The target is a methyltransferase from Cyanophyceae.

Target sequence: MESFDAILCGTAIVYFRDIPASLRNWYCWLKPGGIVAFSCCSERSCEAPLLVKVCAKYGIRLLNINEPTGTPEKCCNLLQEVGFQNVQVQTKQLGFYRDVEELGQWNGMWFHPRENPLSQLTSEQMEKLKAEYRKEVEERATVQGVWYENMTFFVTGQKA

Starting minibinder: MSKFEIDLRELAEALKELPGIDISEKKLVLAFRVFYDEETGKLGYEPLPSAPNPSEEEREAYRKAAEKIFFDDIGIR

Co-folded model of the target and the binder:
Amino acid sequence: MESFDAILCGTAIVYFRDIPASLRNWYCWLKPGGIVAFSCCSERSCEAPLLVKVCAKYGIRLLNINEPTGTPEKCCNLLQEVGFQNVQVQTKQLGFYRDVEELGQWNGMWFHPRENPLSQLTSEQMEKLKAEYRKEVEERATVQGVWYENMTFFVTGQKA
Amino acid sequence: MSKFEIDLRELAEALKELPGIDISEKKLVLAFRVFYDEETGKLGYEPLPSAPNPSEEEREAYRKAAEKIFFDDIGIR
Repeated sequence: MESFDAILCGTAIVYFRDIPASLRNWYCWLKPGGIVAFSCCSERSCEAPLLVKVCAKYGIRLLNINEPTGTPEKCCNLLQEVGFQNVQVQTKQLGFYRDVEELGQWNGMWFHPRENPLSQLTSEQMEKLKAEYRKEVEERATVQGVWYENMTFFVTGQKA
Repeated sequence: MSKFEIDLRELAEALKELPGIDISEKKLVLAFRVFYDEETGKLGYEPLPSAPNPSEEEREAYRKAAEKIFFDDIGIR
């Protein structure tokens, strides 16, 4: 049980089936005074919010994989509710303009650990989603391209 | 770079900036990242080396924790 001095989880927390349960396991695996750290993206980052919006227009519910840890408050609550102390979140914002045609070329790939509602679509239905996504990307274009936000959280906590 | 390739080096650097936290002297560290393999469509797991010369008990603890995470918590086969 109490074997580790630290647990470092690089952008993996969002794939866990039950984040609170996993964090409780890590709490138990840490020695007293041990440190947990993980990194994750905000729920507003990357293509996911736009894809969720587009699919919702067609009655298709995508789960934004970043949502459960998608704000500093959510990250703090997750660690504090398990019993971690001295919880801190550092934010690093990485954003840049991307080419409209490059960003608008979605290949239909979507990954979520619990479900993939796109797997049952016909090719015709998928092409409609791709076209709507491309339209939404084009509507956001400026002379510089499309602003692409990537906000990363570095979250730490300590076992008493 | 994909959004799933955030480097454990960045996480380690952020930790060095926090007061009261110094993992450079830790004996046993469970460190990993998970990545999406576009060729297989599956998640993969990549551990980082921990402290040098871990005992057999420490190696077993690491192995058990990694198996729990990889197979049960994330569900990668």

All structures and outcomes here are computed predictions, untested by experiment.

The first step changes binder leucine 11 to histidine, leucine 30 to phenylalanine, phenylalanine 32 to proline and alanine 61 to glutamate. Leu11 rests on target Leu8, Ala37, Phe38 and Phe154, Leu30 and Phe32 pair with the target backbone, and Ala61 is peripheral. Predicted affinity is far lower, with no reliable pose. Proline cannot donate a backbone hydrogen bond and may break the pairing, though the other substitutions could contribute.

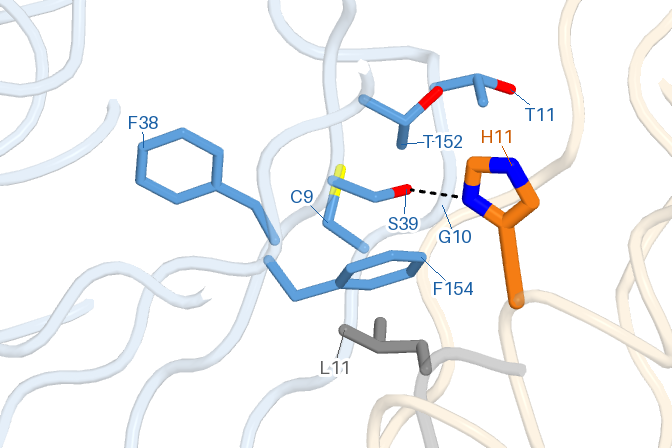
Leucine 11 (gray) to histidine (orange), with target residues including Phe38 and Phe154 in blue. Throughout, dashed lines are the polar contacts of just the one model drawn; only those that persist from model to model count as bonds in the text.

Again from the start, binder valine 29 and isoleucine 69 both change to alanine. Val29, in the first strand, touches target Ala6 and Leu8; Ile69, in the second helix, touches target Phe16 and Trp29. The variant is predicted to bind far worse and cannot be placed confidently, plausibly because alanines cover too little hydrophobic surface.

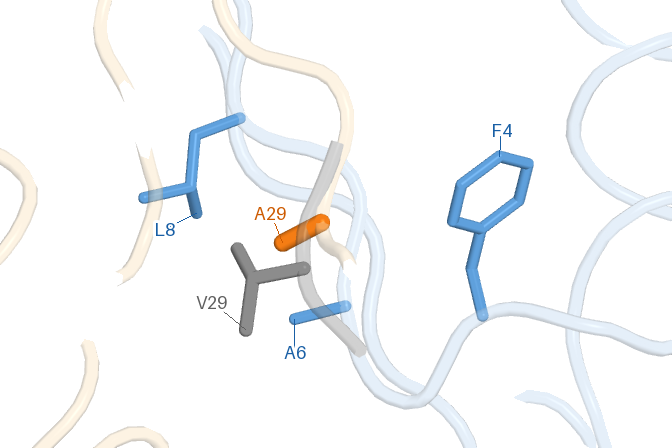
Valine 29 to alanine, beside target Phe4, Ala6 and Leu8.

Next, binder leucine 11 goes to glutamine, alanine 31 to valine, phenylalanine 32 to serine and aspartate 72 to tryptophan. Leu11 and Ala31 meet target Leu8, Phe32 lies against target Phe16 and Trp26, and Asp72 grazes target Arg17. Predicted affinity falls steeply, leaving the pose uncertain. Polar groups at two hydrophobic sites are a likely cause.

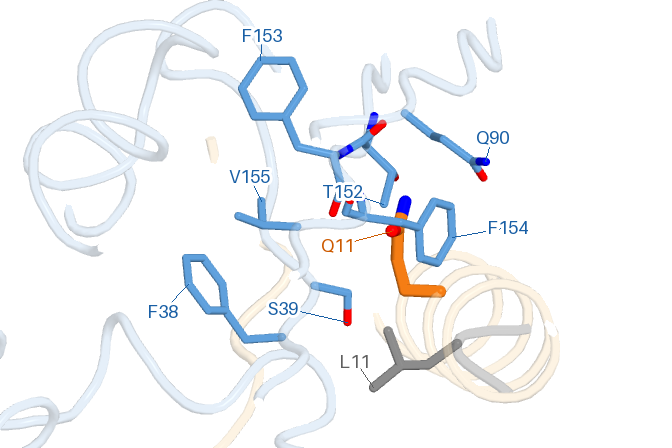
Leucine 11 to glutamine, overlaid on the earlier pose near target Phe38 and Phe154.

In the binder's first helix, leucine 8 changes to methionine and leucine 15 to valine. The former touches target Gly10, the latter target Leu8, Ala37 and Thr156. Predicted affinity is about the same, so the start remains the working design. Both new residues make only glancing contact, perhaps offset by a new hydrogen bond from binder Lys3 to target Thr152.

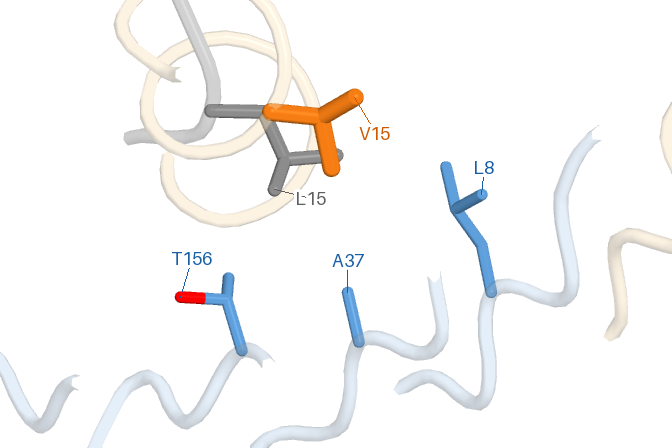
Leucine 15 to valine, facing target Leu8, Ala37 and Thr156.

The following step takes binder lysine 26 to arginine, arginine 33 to lysine, isoleucine 69 to leucine and isoleucine 74 to threonine. The basic residues touch target Asp5 and Gly10 respectively, and both isoleucines touch target Phe16. Binding is predicted to be far worse. No dependable pose emerges, but poorer packing around that aromatic ring is a possible reason.

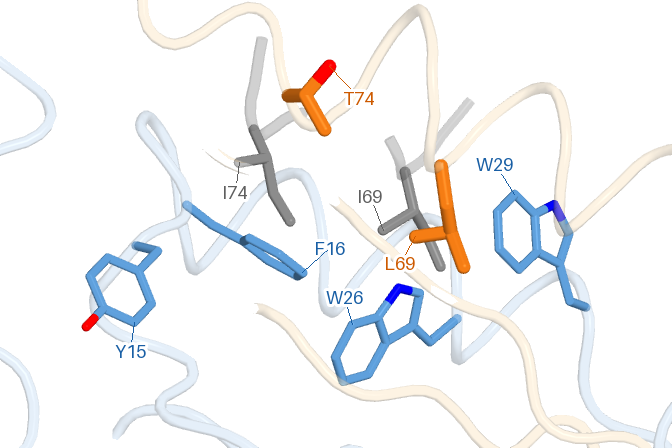
Isoleucine 69 to leucine and isoleucine 74 to threonine, near target Phe16 and Trp29.

Binder proline 19, which skims target Gln88, changes to lysine, and tyrosine 36, on target Met109 and Phe111, to phenylalanine. This variant is predicted to bind better and becomes the working design. Lys19 hydrogen-bonds to the target's Gln88 and Asn86 backbone, while Phe36 adds target Tyr15 and Trp110 to its neighbours. Either could help: lysine reaches polar partners, and a ring without a hydroxyl may suit the aromatic cluster.

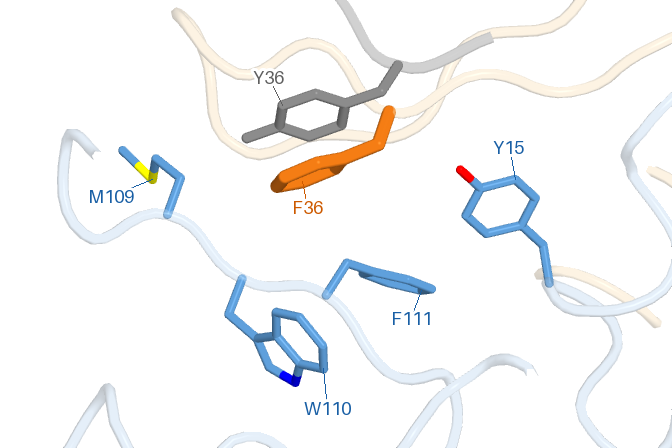
Tyrosine 36 to phenylalanine, among target Tyr15, Met109, Trp110 and Phe111.

Binder leucine 18 then goes to phenylalanine and aspartate 73 to glutamate. Leu18 contacts target Gln88; Asp73 touches target Phe16 and bonds to target Arg17 and Ser22. Predicted affinity is lower. Yet Phe18 reaches target Gln90, and Glu73 adds hydrogen bonds to target Asn25 and Trp26, so the contacts do not explain the loss.

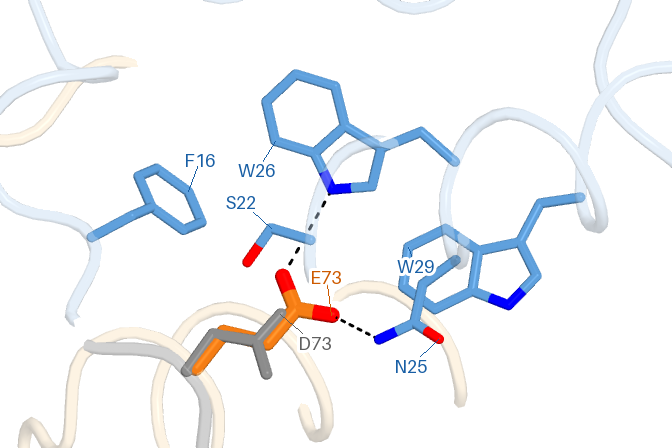
Aspartate 73 to glutamate, near target Ser22, Asn25 and Trp26.

Another step changes binder lysine 27 to asparagine and isoleucine 74 to glutamate. Their backbones bond to target Asp5 and Arg17 respectively, and Ile74 also covers target Phe16. The result is predicted to bind far worse. Asn27 keeps its bond, but Glu74 leaves the ring, suggesting that a carboxylate suits this hydrophobic spot poorly.

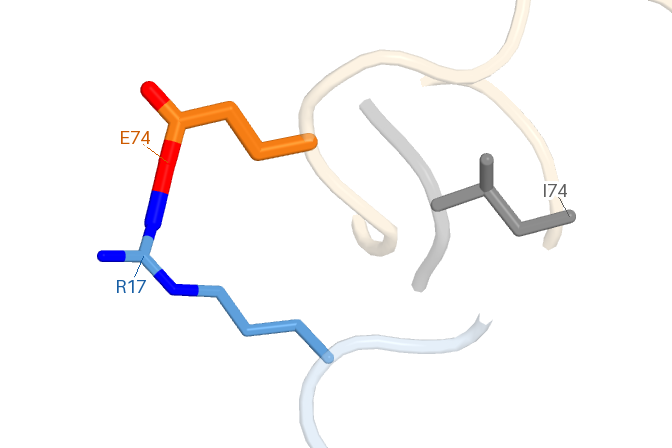
Isoleucine 74 to glutamate near target Arg17, with the old binder overlaid on the new pose.

Along the binder's first strand, leucine 28 changes to tryptophan and phenylalanine 32 to valine. Leu28 touches target Ser3 and Phe4, while Phe32 sits among target Cys9, Ala12, Phe16 and Trp26. Predicted affinity drops. Trp28 stays paired with the target backbone, but Val32 hardly makes contact and is probably too short to replace the ring.

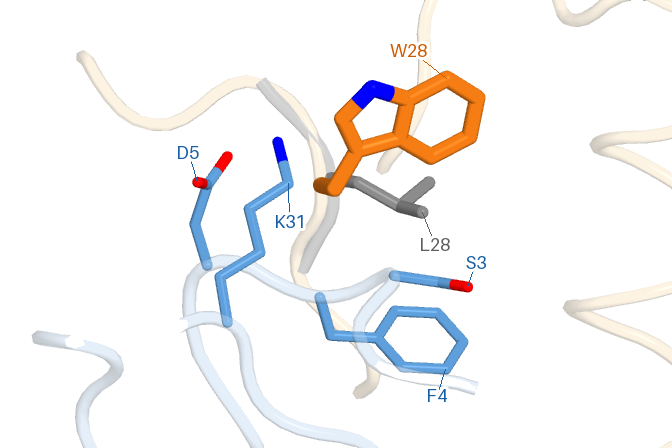
Leucine 28 to tryptophan, beside target Ser3, Phe4 and Asp5.

Binder leucine 8 to methionine returns, with glutamate 38 to proline. The leucine now touches the target's own Leu8; Glu38 lies near target Glu47 and bonds through its backbone to target Asn107. Predicted affinity is essentially unchanged, and neither substitution is kept. The packing and hydrogen bond persist, and the charge repulsion removed may have been minor.

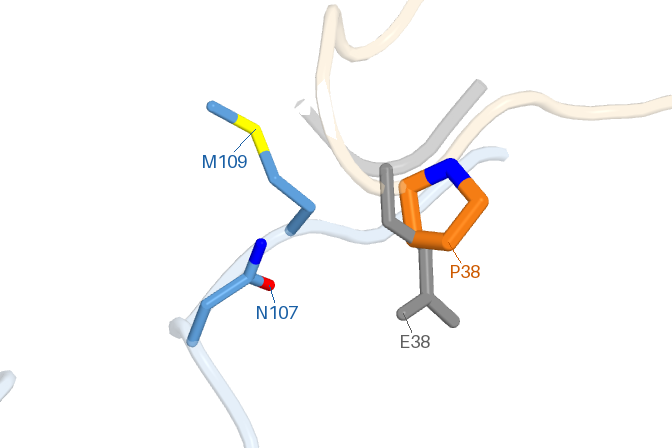
Glutamate 38 to proline, near target Asn107 and Met109.

Binder isoleucine 21 next goes to serine, leucine 30 to valine, glutamate 39 to proline and isoleucine 74 to tyrosine. Ile21 touches target Ile35, Leu30 target Phe4, Ile7 and Trp29, and Ile74 target Phe16; Glu39 has no steady partner. Predicted binding is far worse, without a trustworthy pose. Disturbing several hydrophobic contacts together may be responsible.

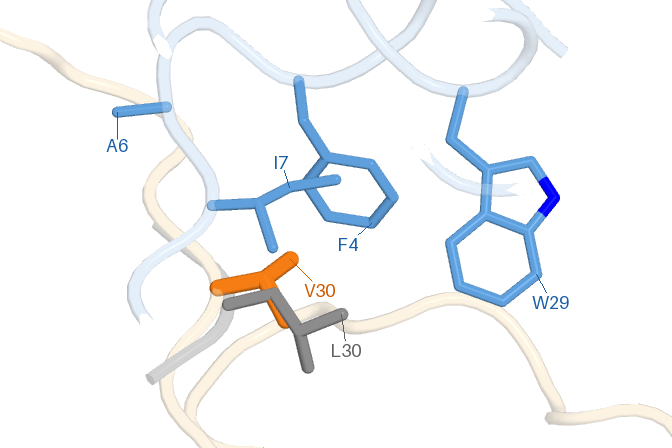
Leucine 30 to valine, among target Phe4, Ile7 and Trp29.

Binder leucine 15 to valine is now paired with proline 49 to leucine. Leu15 rests on target Ile35, Ala37 and Thr156, while Pro49, in the second strand, makes no lasting contact. Predicted affinity is higher, and both are carried forward. Val15 only brushes those partners, and Leu49 brushes target Phe4. Since Val15 brought no gain in its earlier pairing, relieving the strand of proline may matter, though the contacts leave this open.

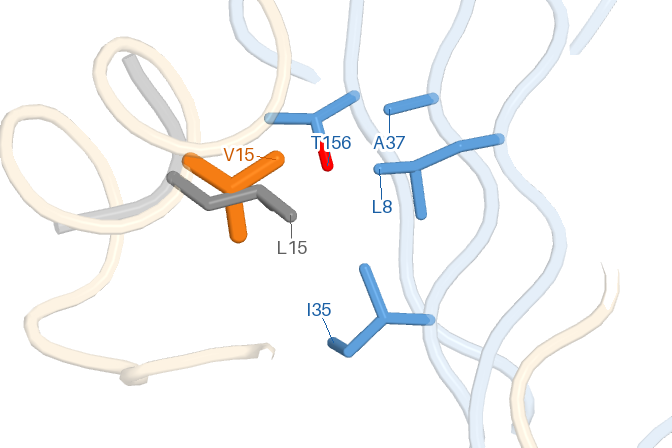
Leucine 15 to valine, facing target Ile35, Ala37 and Thr156.

A further step takes binder glutamate 10 to aspartate, leucine 11 to isoleucine, leucine 30 to glycine and valine 34 to glutamine. Glu10 and Leu11 share target Phe154, Leu30 touches target Phe4 and Ile7, and Val34 target Ala12 and Tyr15. The variant is predicted to bind far worse. Asp10 holds its contact, Ile11 loses target Leu8 and Phe38, and Gly30 keeps only backbone pairing. New hydrogen bonds from Gln34 apparently cannot repay the lost packing.

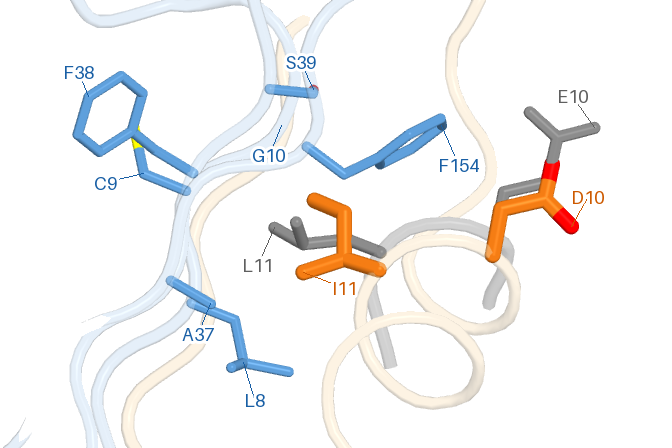
Leucine 11 to isoleucine and glutamate 10 to aspartate, near target Ala37, Phe38 and Phe154.

Binder phenylalanine 35, grazing target Tyr15, changes to tryptophan, and proline 47, without a steady partner, to serine. Predicted affinity rises, making this the working design. Neither position gains contacts, but binder Leu28 and Phe36 add backbone hydrogen bonds to target Ala6 and Tyr15 respectively. The benefit may be indirect, through better seating of the strands.

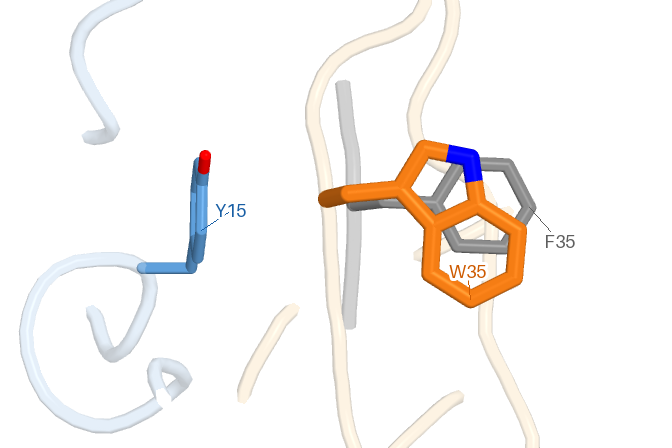
Phenylalanine 35 to tryptophan, beside target Tyr15.

Binder leucine 30, on target Phe4 and Ile7, then goes to isoleucine, and leucine 43, on target Tyr15 and Phe111, to arginine. The pair is predicted to bind worse. Ile30 retains its contacts, whereas Arg43 loses target Tyr15 and binder Phe36 loses target Met109. A charge beside the aromatic cluster may unsettle it.

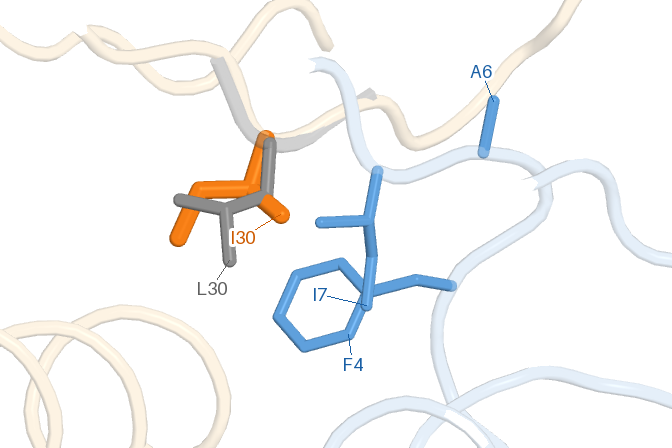
Leucine 30 to isoleucine, near target Phe4, Ala6 and Ile7.

Binder lysine 3 changes to glutamine, aspartate 7 to glutamate, leucine 18 to glutamine and leucine 28 to alanine. Lys3 has no stable contact, Asp7 just reaches target Thr11, Leu18 lies on target Gln88, Gln90 and Thr156, and Leu28 on target Ser3 and Phe4. Predicted affinity is higher, and all are kept. Glu7 hydrogen-bonds to target Thr11, and Gln18 to the target's Gln90, Thr156 and Phe154 backbone. Gln3 stays free, and Ala28 preserves strand pairing. Better polar matching probably helps, although no substitution is tested alone.

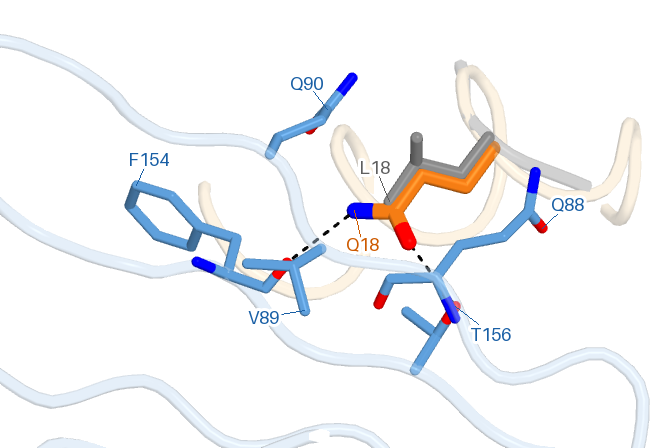
Leucine 18 to glutamine, against target Gln88, Gln90, Phe154 and Thr156.

This design is the best overall, predicted to bind far better than the start: MSQFEIELRELAEAVKEQKGIDISEKKAVLAFRVWFDEETGKLGYESLLSAPNPSEEEREAYRKAAEKIFFDDIGIR

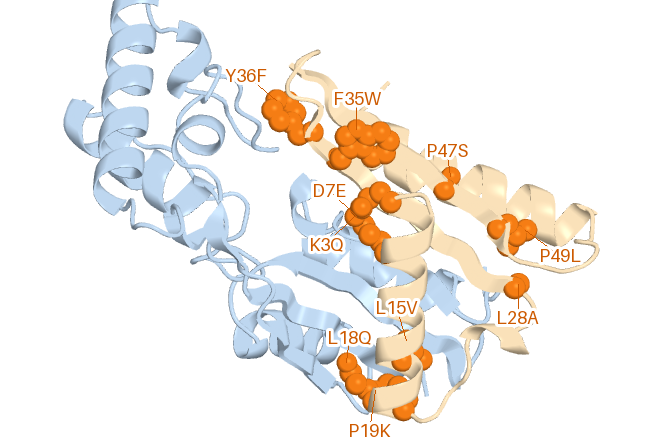
The final complex, with the target pale blue, the binder pale orange and side chains changed from the start as orange spheres.

The predictions favor a binder strand, at positions 28 to 32, that pairs with the target backbone from Asp5 to Gly10. It is best served by valine at 29, leucine at 30 and phenylalanine at 32, while alanine suffices at 28. Around it, hydrophobic side chains carry the packing: binder Leu11 on target Ala37 and Phe38, binder Phe36 and Leu43 on target Tyr15 and Phe111, and binder Ile69 and Ile74 on target Phe16. Where the target is polar, at Thr11, Gln88, Gln90 and Thr156, the favored designs offer long hydrogen-bonding side chains, namely Glu7, Gln18 and Lys19.

Judging from combined substitutions, the predictions disfavor shrinking binder positions 29, 30, 32 and 69, or placing polar or charged groups at 11, 32, 43 and 74. They also lean against proline within the binder's strands.